Redesigning a nanobody against a histidine kinase domain

The target is a signal transduction histidine kinase dimerisation/phosphoacceptor domain-containing protein from Candidatus Marinimicrobia.

Target sequence: MNNSSKSEENSISAEEHVSFVKLAQKVSHDLNNILFPILTGSELILENQSDKELIRECASDINEAVEKAIKILNDFIAKTQSITTKRNL

Starting nanobody, numbered sequentially: QVQLQESGGGLVQAGGSLRLSCVASGRIDERIRLVWFRQAPGKERKFVAAIIRSGPYYAESVKGRFTISRDNAKNTVHLQMNSLKPEDTAVYYCHSYDRPTMEAYWGKGTQVTVSS

In silico complex, binder last:
């Protein structure tokens, strides 16, 4: 019969797979949603380069969106590290 | 939480006009920005127009033809589209985002079709 312990060592559980897929879907959705404020802000800046108050406001919006994207990615990294640690059991 | 509902799309001949509306519900204040995007078949969503504080802003492709306005009493943003061209054919989306959190919301879209 085949060595089932070797097969288990090289695979992830069904629960881990579902959890990772859900995490990836949420990260993708959240990042996609915050990219549009960045796009809007950058386009407004490019088309209105003498409007200092608009530029300041749009740059602030872009910075806030980038800070949120960094948090989303850091949370994702932490969760994938948890999965890696669980595998070493 | 902001909920958005677009209306006013349809079929129109080139050179014609349409007026889109976006009714917002939930929490609306000066920190929330209301923006129109459009998406042609097989293409990415593109910026059309926005109201930021008191000033309207437009994509170059629609300047002079489209006018964005806000009805504060009805919590509604309008997009008046004049001199329509076939390249204006798209699904038009009302979009908002909350400045402090940058959380974004989308309406379901309204189809605009401009026949030649």
């Amino acid at each position: 019969m085949n060595n089932s312990s070797k097969s288990e060592e090289n695979s992830i559980s069904a629960e881990e797979h579902v959890s990772f897929v859900k995490l990836a879907q949420k990260v993708s959705h959240d990042l996609n949603n915050i990219l549009f404020p960045i796009l809007t802000g950058s386009e407004l800046i490019l088309e209105n380069q003498s409007d200092k108050e608009l530029i300041r406001e749009c740059a602030s919006d872009i910075n806030e969106a980038v800070e949120k994207a960094i948090k989303i990615l850091n949370d994702f990294i932490a969760k994938t590290q948890s999965i890696t640690t669980k595998r070493n059991l | 939480q902001v909920q958005l509902q677009e209306s006013g799309g349809g079929l129109v001949q080139a050179g014609g006009s349409l007026r889109l509306s976006c009714v917002a519900s939930g929490r609306i204040d000066e920190r929330i920005r209301l923006v129109w995007f459009r998406q042609a078949p097989g293409k990415e969503r593109k910026f059309v127009a926005a109201i930021i504080r008191s000033g309207p802003y437009y994509a170059e492709s629609v300047k002079g033809r489209f006018t964005i306005s806000r009805d504060n009493a009805k919590n509604t943003v309008h997009l008046q589209m004049n001199s329509l061209k076939p390249e204006d054919t798209a699904v038009y989306y009302c979009h908002s985002y909350d400045r402090p959190t940058m959380e974004a919301y989308w309406g379901k879209g309204t189809q605009v079709t401009v026949s030649s």

All structures and changes in binding here are computed, not measured.

What happens when the nanobody takes I to K at position 52, R to I at 53, Y to L at 57 and A to P at 104? The old residues respectively touch target L54, salt-bridge to E57, lie against L44, N48 and L54 while hydrogen-bonding D51, and touch N33.

Prediction: Affinity is far lower, and no reliable complex emerges. Lost polar bonds and a charge beside target L54 are both plausible causes.

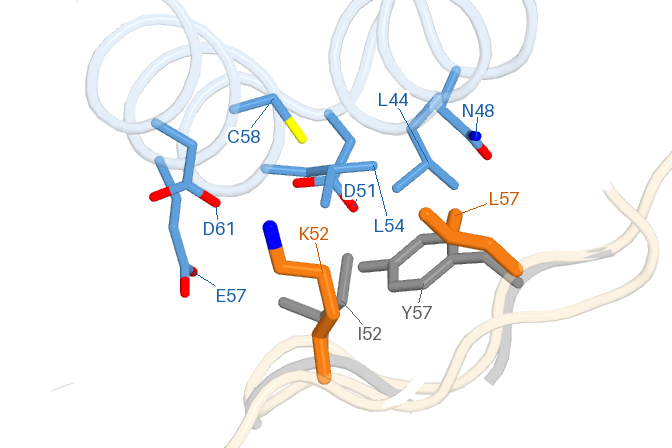
Y to L at 57 and I to K at 52 overlaid on the earlier pose near target L44, D51 and L54, with old side chains gray, new ones orange and target residues blue. Each close-up shows one of several predicted models, with close polar atoms joined by dashes; the text follows the consensus of the predictions, so the two can differ.

What about G to S at position 55 and A to V at 104? The glycine has no consistent contact, and the alanine touches target N33.

Prediction: This is a better predicted binder and becomes the running best. Binder V104 reaches target P37 as well as N33, while S55 finds no regular partner. The added nonpolar contact may explain the gain.

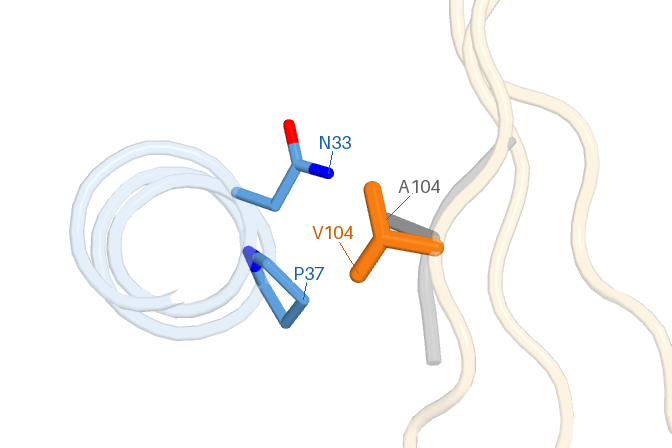
A to V at 104, with target N33 and P37.

How do R to S at position 53 and Y to L at 97 fare? The arginine touches target E53 and salt-bridges to E57. The tyrosine rests on P37 and hydrogen-bonds D61.

Prediction: The design ranks lower. Serine offers target E57 a hydrogen bond but no charge, and leucine keeps only P37, so weaker pairing with the acids is a likely cause.

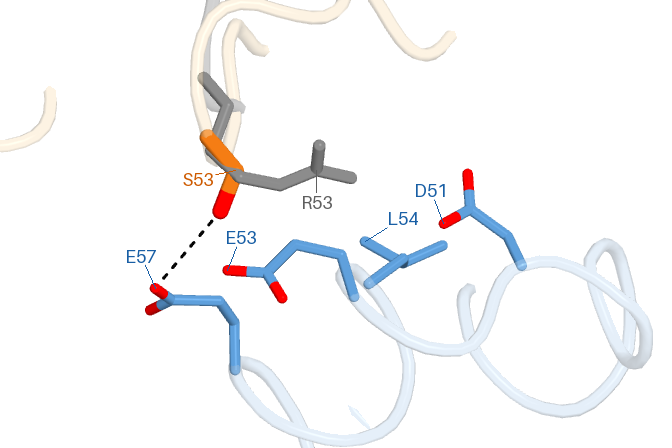
R to S at 53, with target E53 and E57.

What follows from R to I at position 33, R to K at 53, H to Y at 95 and P to A at 100? Both arginines pair with target E57, and R33 also with D61. The histidine grazes F36, P37 and T40, and the proline grazes E64.

Prediction: Affinity is lower. Binder Y95 settles against target F36 and P37, but I33 only brushes D61, and K53 and A100 hold no lasting contact. The lost salt bridges probably outweigh the new packing.

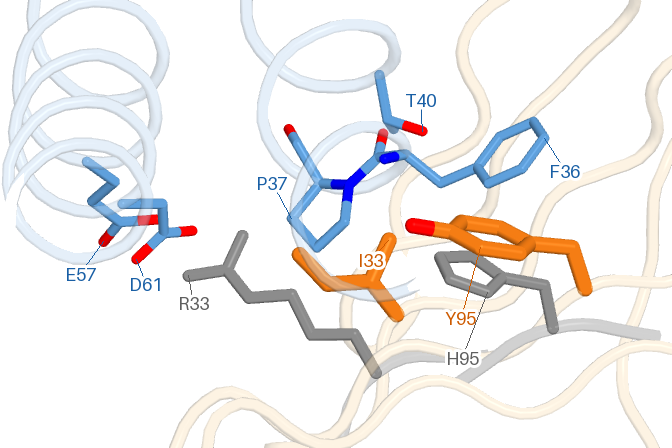
H to Y at 95 and R to I at 33, with target F36, P37, E57 and D61.

How does the design respond to I to V at position 52 and R to Y at 53? The isoleucine covers target L44 and L54, beside the arginine's bridge to E57.

Prediction: The pair is computed to be unfavorable. Valine no longer reaches target L44, and tyrosine hydrogen-bonds E57 without a charge. Either could account for the drop.

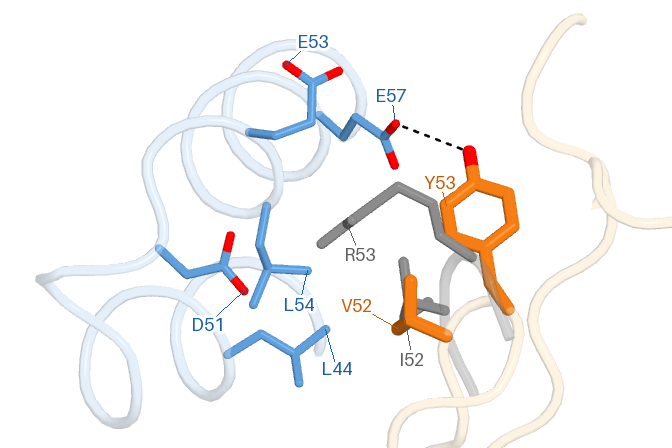
R to Y at 53 and I to V at 52, with target L44, L54 and E57.

What of Y to F at position 97 and M to Q at 102? The tyrosine hydrogen-bonds target D61. The methionine lies along P37, D61, E64 and A65, its backbone bonded to K68.

Prediction: This is a poorer predicted binder. Phenylalanine keeps the packing but lacks the hydroxyl for target D61, and glutamine trades broad contact for a hydrogen bond to E64. Their effects cannot be separated here.

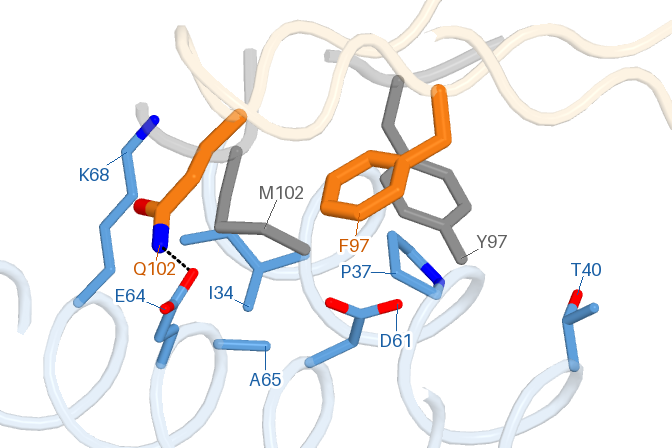
M to Q at 102 and Y to F at 97, with target P37, D61 and E64.

What comes of R to K at position 33, I to Y at 52, Y to S at 57 and Y to F at 58? The arginine bridges to target E57 and D61, and the isoleucine covers L44 and L54. Binder Y57 touches target L44, N48, D51 and L54, while Y58 has no regular partner.

Prediction: Affinity is higher, making this the running best. Binder K33 keeps target D61 and adds L44, Y52 spans L44, L54 and E57, S57 hydrogen-bonds the E43 backbone, and F58 grazes E47. Enlarging one side chain while shrinking its neighbor may let CDR2, the second binding loop, sit more snugly.

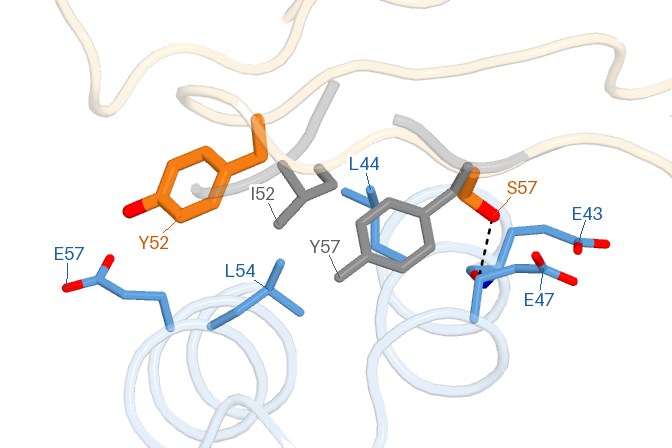
Y to S at 57 and I to Y at 52 near target E43, L44 and L54, with the old binder overlaid on the new pose.

How about S to I at position 55 and S to V at 57? The first serine skims target L44, N48, D51 and L54. The second bonds to the E43 backbone and touches L44 and E47.

Prediction: The design ranks far lower. Isoleucine makes only glancing contact, valine packs but cannot supply the hydrogen bond, and binder P56 loses its backbone bond to target N48. Those polar anchors may position the loop.

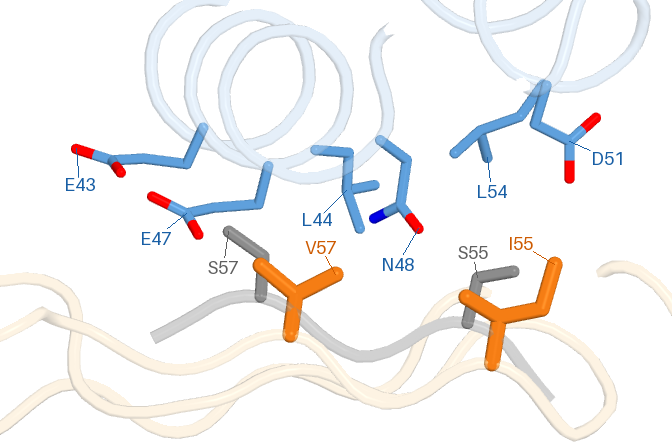
S to V at 57 and S to I at 55, with target E43, E47 and N48.

What do Y to F at position 52, S to T at 57, F to W at 58 and H to F at 95 do? The old residues respectively cover target L44, L54 and E57, bond to the E43 backbone, graze E47, and touch F36 and P37.

Prediction: The set is predicted to be harmless but no gain, so the running best stands. Contacts change little, and threonine keeps the bond to target E43, suggesting that a small hydroxyl side chain suits this spot.

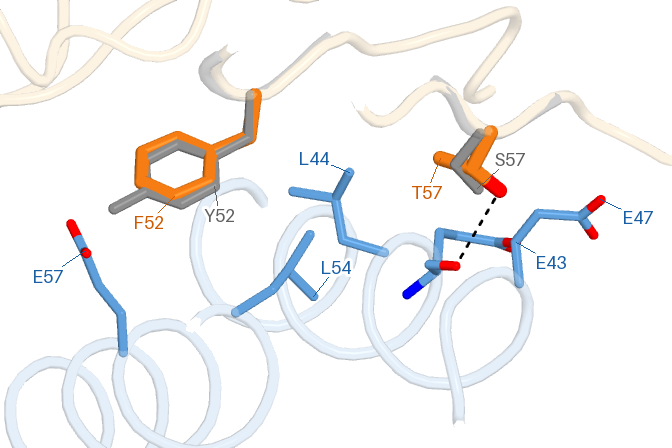
S to T at 57 and Y to F at 52, with target E43, L44 and L54.

What happens with P to D at position 100 and M to Q at 102? The proline brushes target E64, and the methionine lies along P37, D61, E64 and A65.

Prediction: The pair is computed to be favorable and joins the running best. Binder Q102 hydrogen-bonds target E64 and K68, R53 regains its bridge to E57, and D100 has no consistent contact. An amide suits these charged neighbors, but the same glutamine appeared in a poorer design, so context seems to matter.

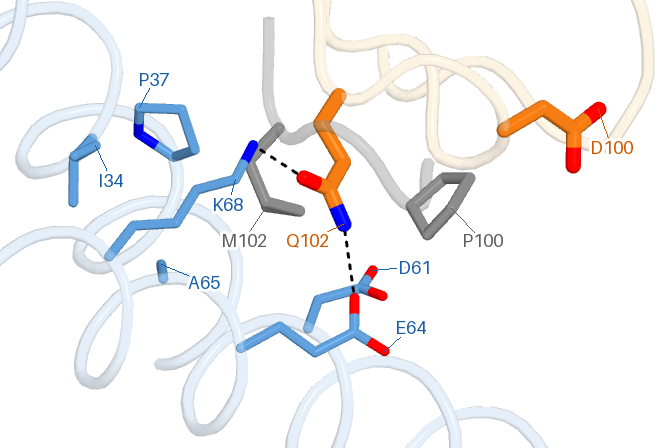
M to Q at 102 and P to D at 100, with target E64 and K68.

How do R to M at position 53 and S to D at 57 turn out? The arginine pairs with target E57, and the serine bonds to the E43 backbone beside E47.

Prediction: Affinity is much lower, with no dependable pose. The mutations remove a positive charge and add a negative one opposite an acidic surface, so repulsion is plausible.

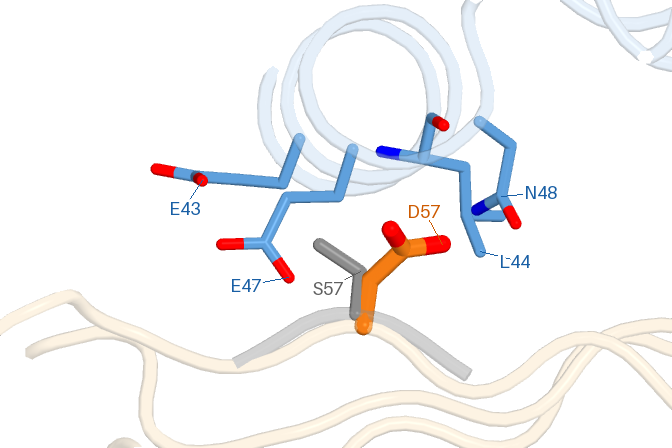
S to D at 57 overlaid on the earlier pose, with target E43 and E47.

What about R to D at position 31 and S to Y at 57? The arginine only grazes target E57, while the serine nestles against E43, L44 and E47.

Prediction: This is a far poorer predicted binder, and its pose is uncertain. Aspartate may repel target E57. Tyrosine occupied binder position 57 at the start, but might no longer fit beside Y52.

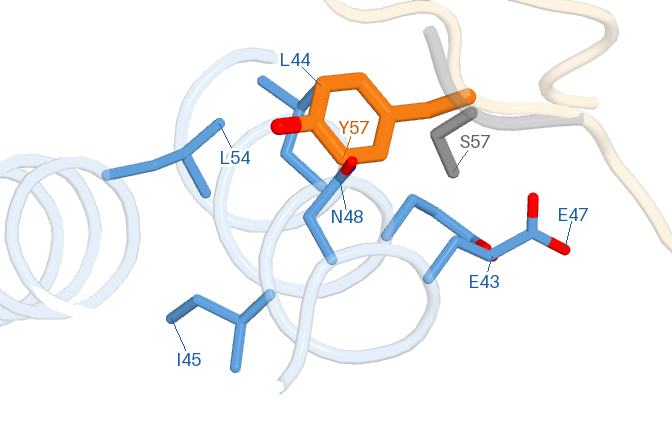
S to Y at 57 overlaid on the earlier pose, with target E43, L44 and E47.

What results from V to Y at position 35 and V to Y at 104? The first valine touches target T40, the second N33 and P37.

Prediction: The design ranks much lower. Binder Y35 gains a hydrogen bond to target T40, but Y104 loses N33 and K33 leaves L44. The bulky rings may disturb the fit.

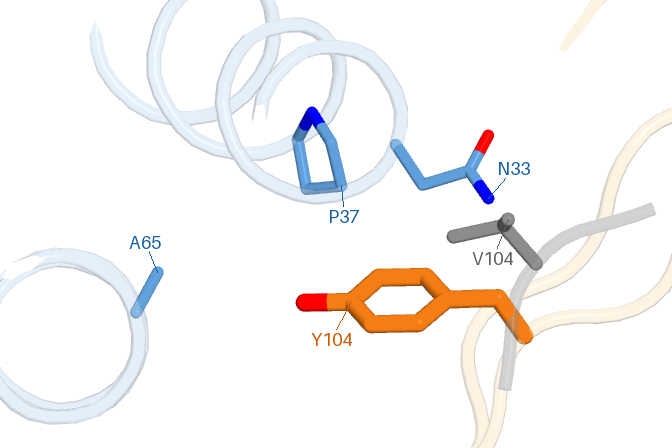
V to Y at 104, with target N33 and P37.

How do R to K at position 99 and Q to W at 102 compare with the running best? The arginine bridges to target E57 and D61, and the glutamine bonds to E64 and K68.

Prediction: They are predicted to be very harmful. Lysine pairs with target D61 and E64, leaving E57. Tryptophan spreads from I34 to K68 but loses the K68 hydrogen bond. Those particular polar links may matter more than contact area.

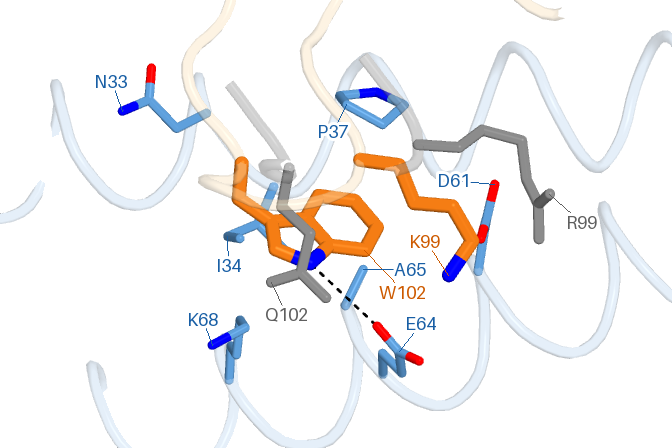
Q to W at 102 and R to K at 99, with target D61, E64 and K68.

What of A to M at position 50 and F to Y at 58? The alanine touches target L44, and the phenylalanine's backbone bonds to E47.

Prediction: Affinity is far lower. Methionine reaches target T40 as well, but the bond to E47 disappears, as do binder K33's bridge to D61 and P56's bond to N48. Earlier designs carried Y58, so crowding by methionine is the likelier explanation.

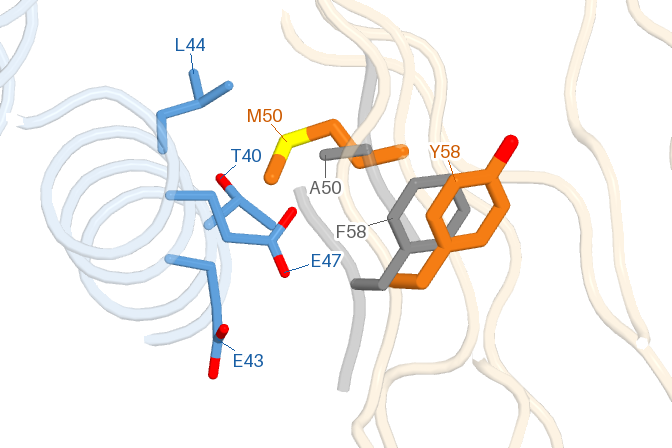
A to M at 50 and F to Y at 58, with target T40, L44 and E47.

What follows from R to Y at position 53, Y to L at 97, Q to N at 102 and V to A at 104? The old residues respectively pair with target E57, rest on P37, bond to E64 and K68, and touch N33 and P37.

Prediction: The set is computed to be strongly unfavorable, leaving no trustworthy pose. Losing a charge while shrinking the other side chains probably weakens several footholds together.

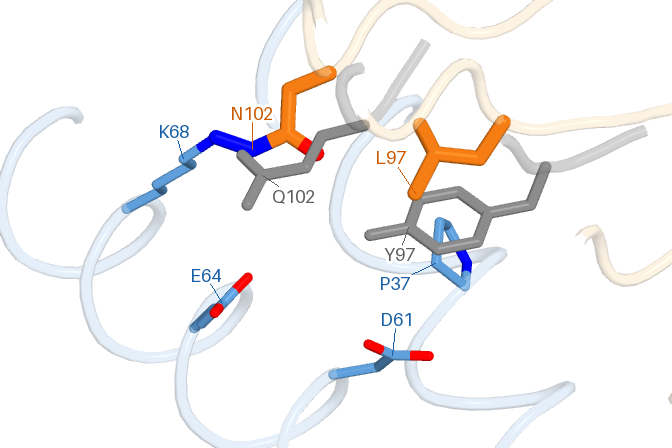
Q to N at 102 and Y to L at 97, with target P37, E64 and K68.

What happens on restoring the starting residues with K to R at position 33 and Y to I at 52? The lysine touches target L44 and pairs with D61. The tyrosine covers L44 and L54 and hydrogen-bonds E57.

Prediction: The design ranks lower. Arginine keeps target D61 and adds bonds to T40 and the P37 backbone, but isoleucine misses E57, and binder R99 loses its bridge there. Reduced contact with that glutamate may be the cost.

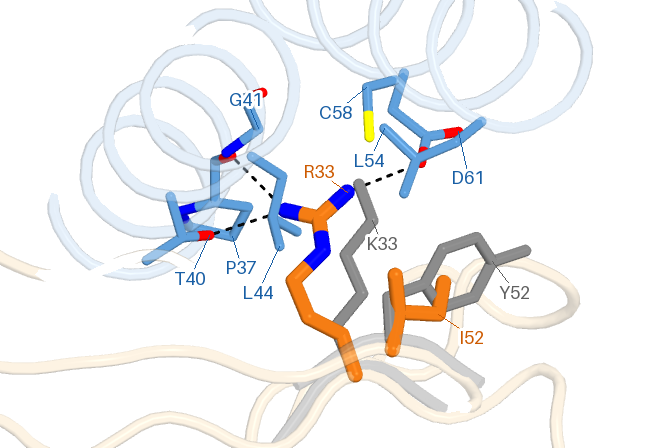
K to R at 33 and Y to I at 52, with target T40, L44, L54 and D61.

How do S to E at position 57 and Y to R at 97 fare? The serine bonds to the target's E43 backbone, and the tyrosine rests on P37.

Prediction: Affinity is much lower, and no convincing complex forms. Glutamate would face target E43 and E47, and arginine would put a charge against nonpolar P37. Both seem poor matches.

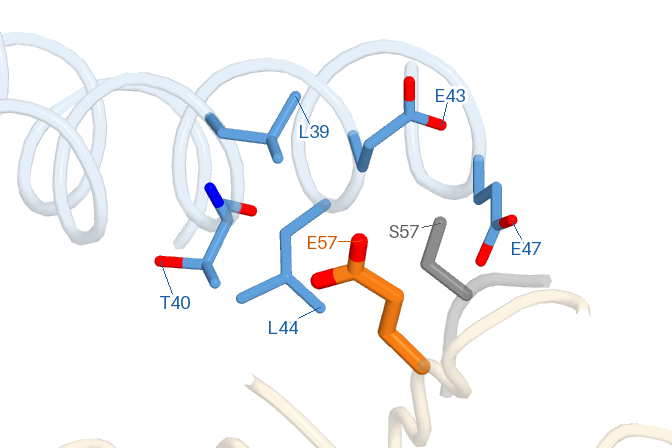
S to E at 57 overlaid on the earlier pose, with target E43 and E47.

The overall best is the design that added D100 and Q102, and it also carries K33, Y52, S55, S57, F58 and V104. It is a far better predicted binder than the start, with a confidently modelled interface.

Final sequence: QVQLQESGGGLVQAGGSLRLSCVASGRIDERIKLVWFRQAPGKERKFVAAIYRSSPSFAESVKGRFTISRDNAKNTVHLQMNSLKPEDTAVYYCHSYDRDTQEVYWGKGTQVTVSS

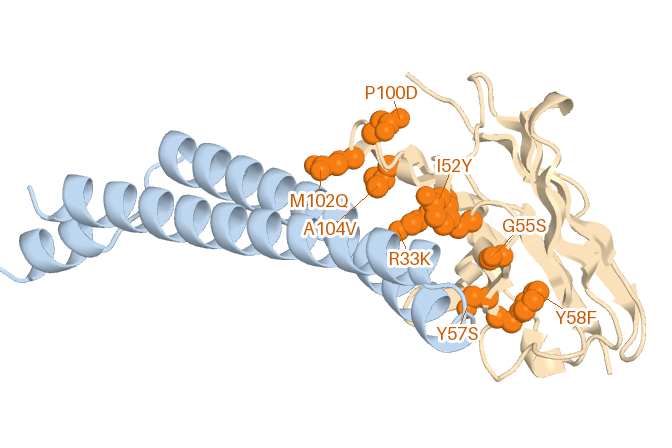
The final complex, with the target pale blue, the binder pale orange and side chains that differ from the start as orange spheres.

The predictions favor a binder that meets this target's helical acids with positive charge: K33, R53 and R99 for target E57 and D61, and K63 for E47. They favor an aromatic ring at binder position 52 over target L44 and L54, serine or threonine at 57 for the E43 backbone, and, alongside D100, glutamine at 102 for E64 and K68. Binder Y97 and V104 cover target P37, while framework F37, R45 and W106 surround F36.

Since the mutations came in groups, individual preferences remain inferences. The predictions argue against acids at binder positions 31 and 57, replacing R53 or Y97, bulky side chains at 35, 50 and 104, and extra packing gained at the expense of salt bridges and backbone hydrogen bonds.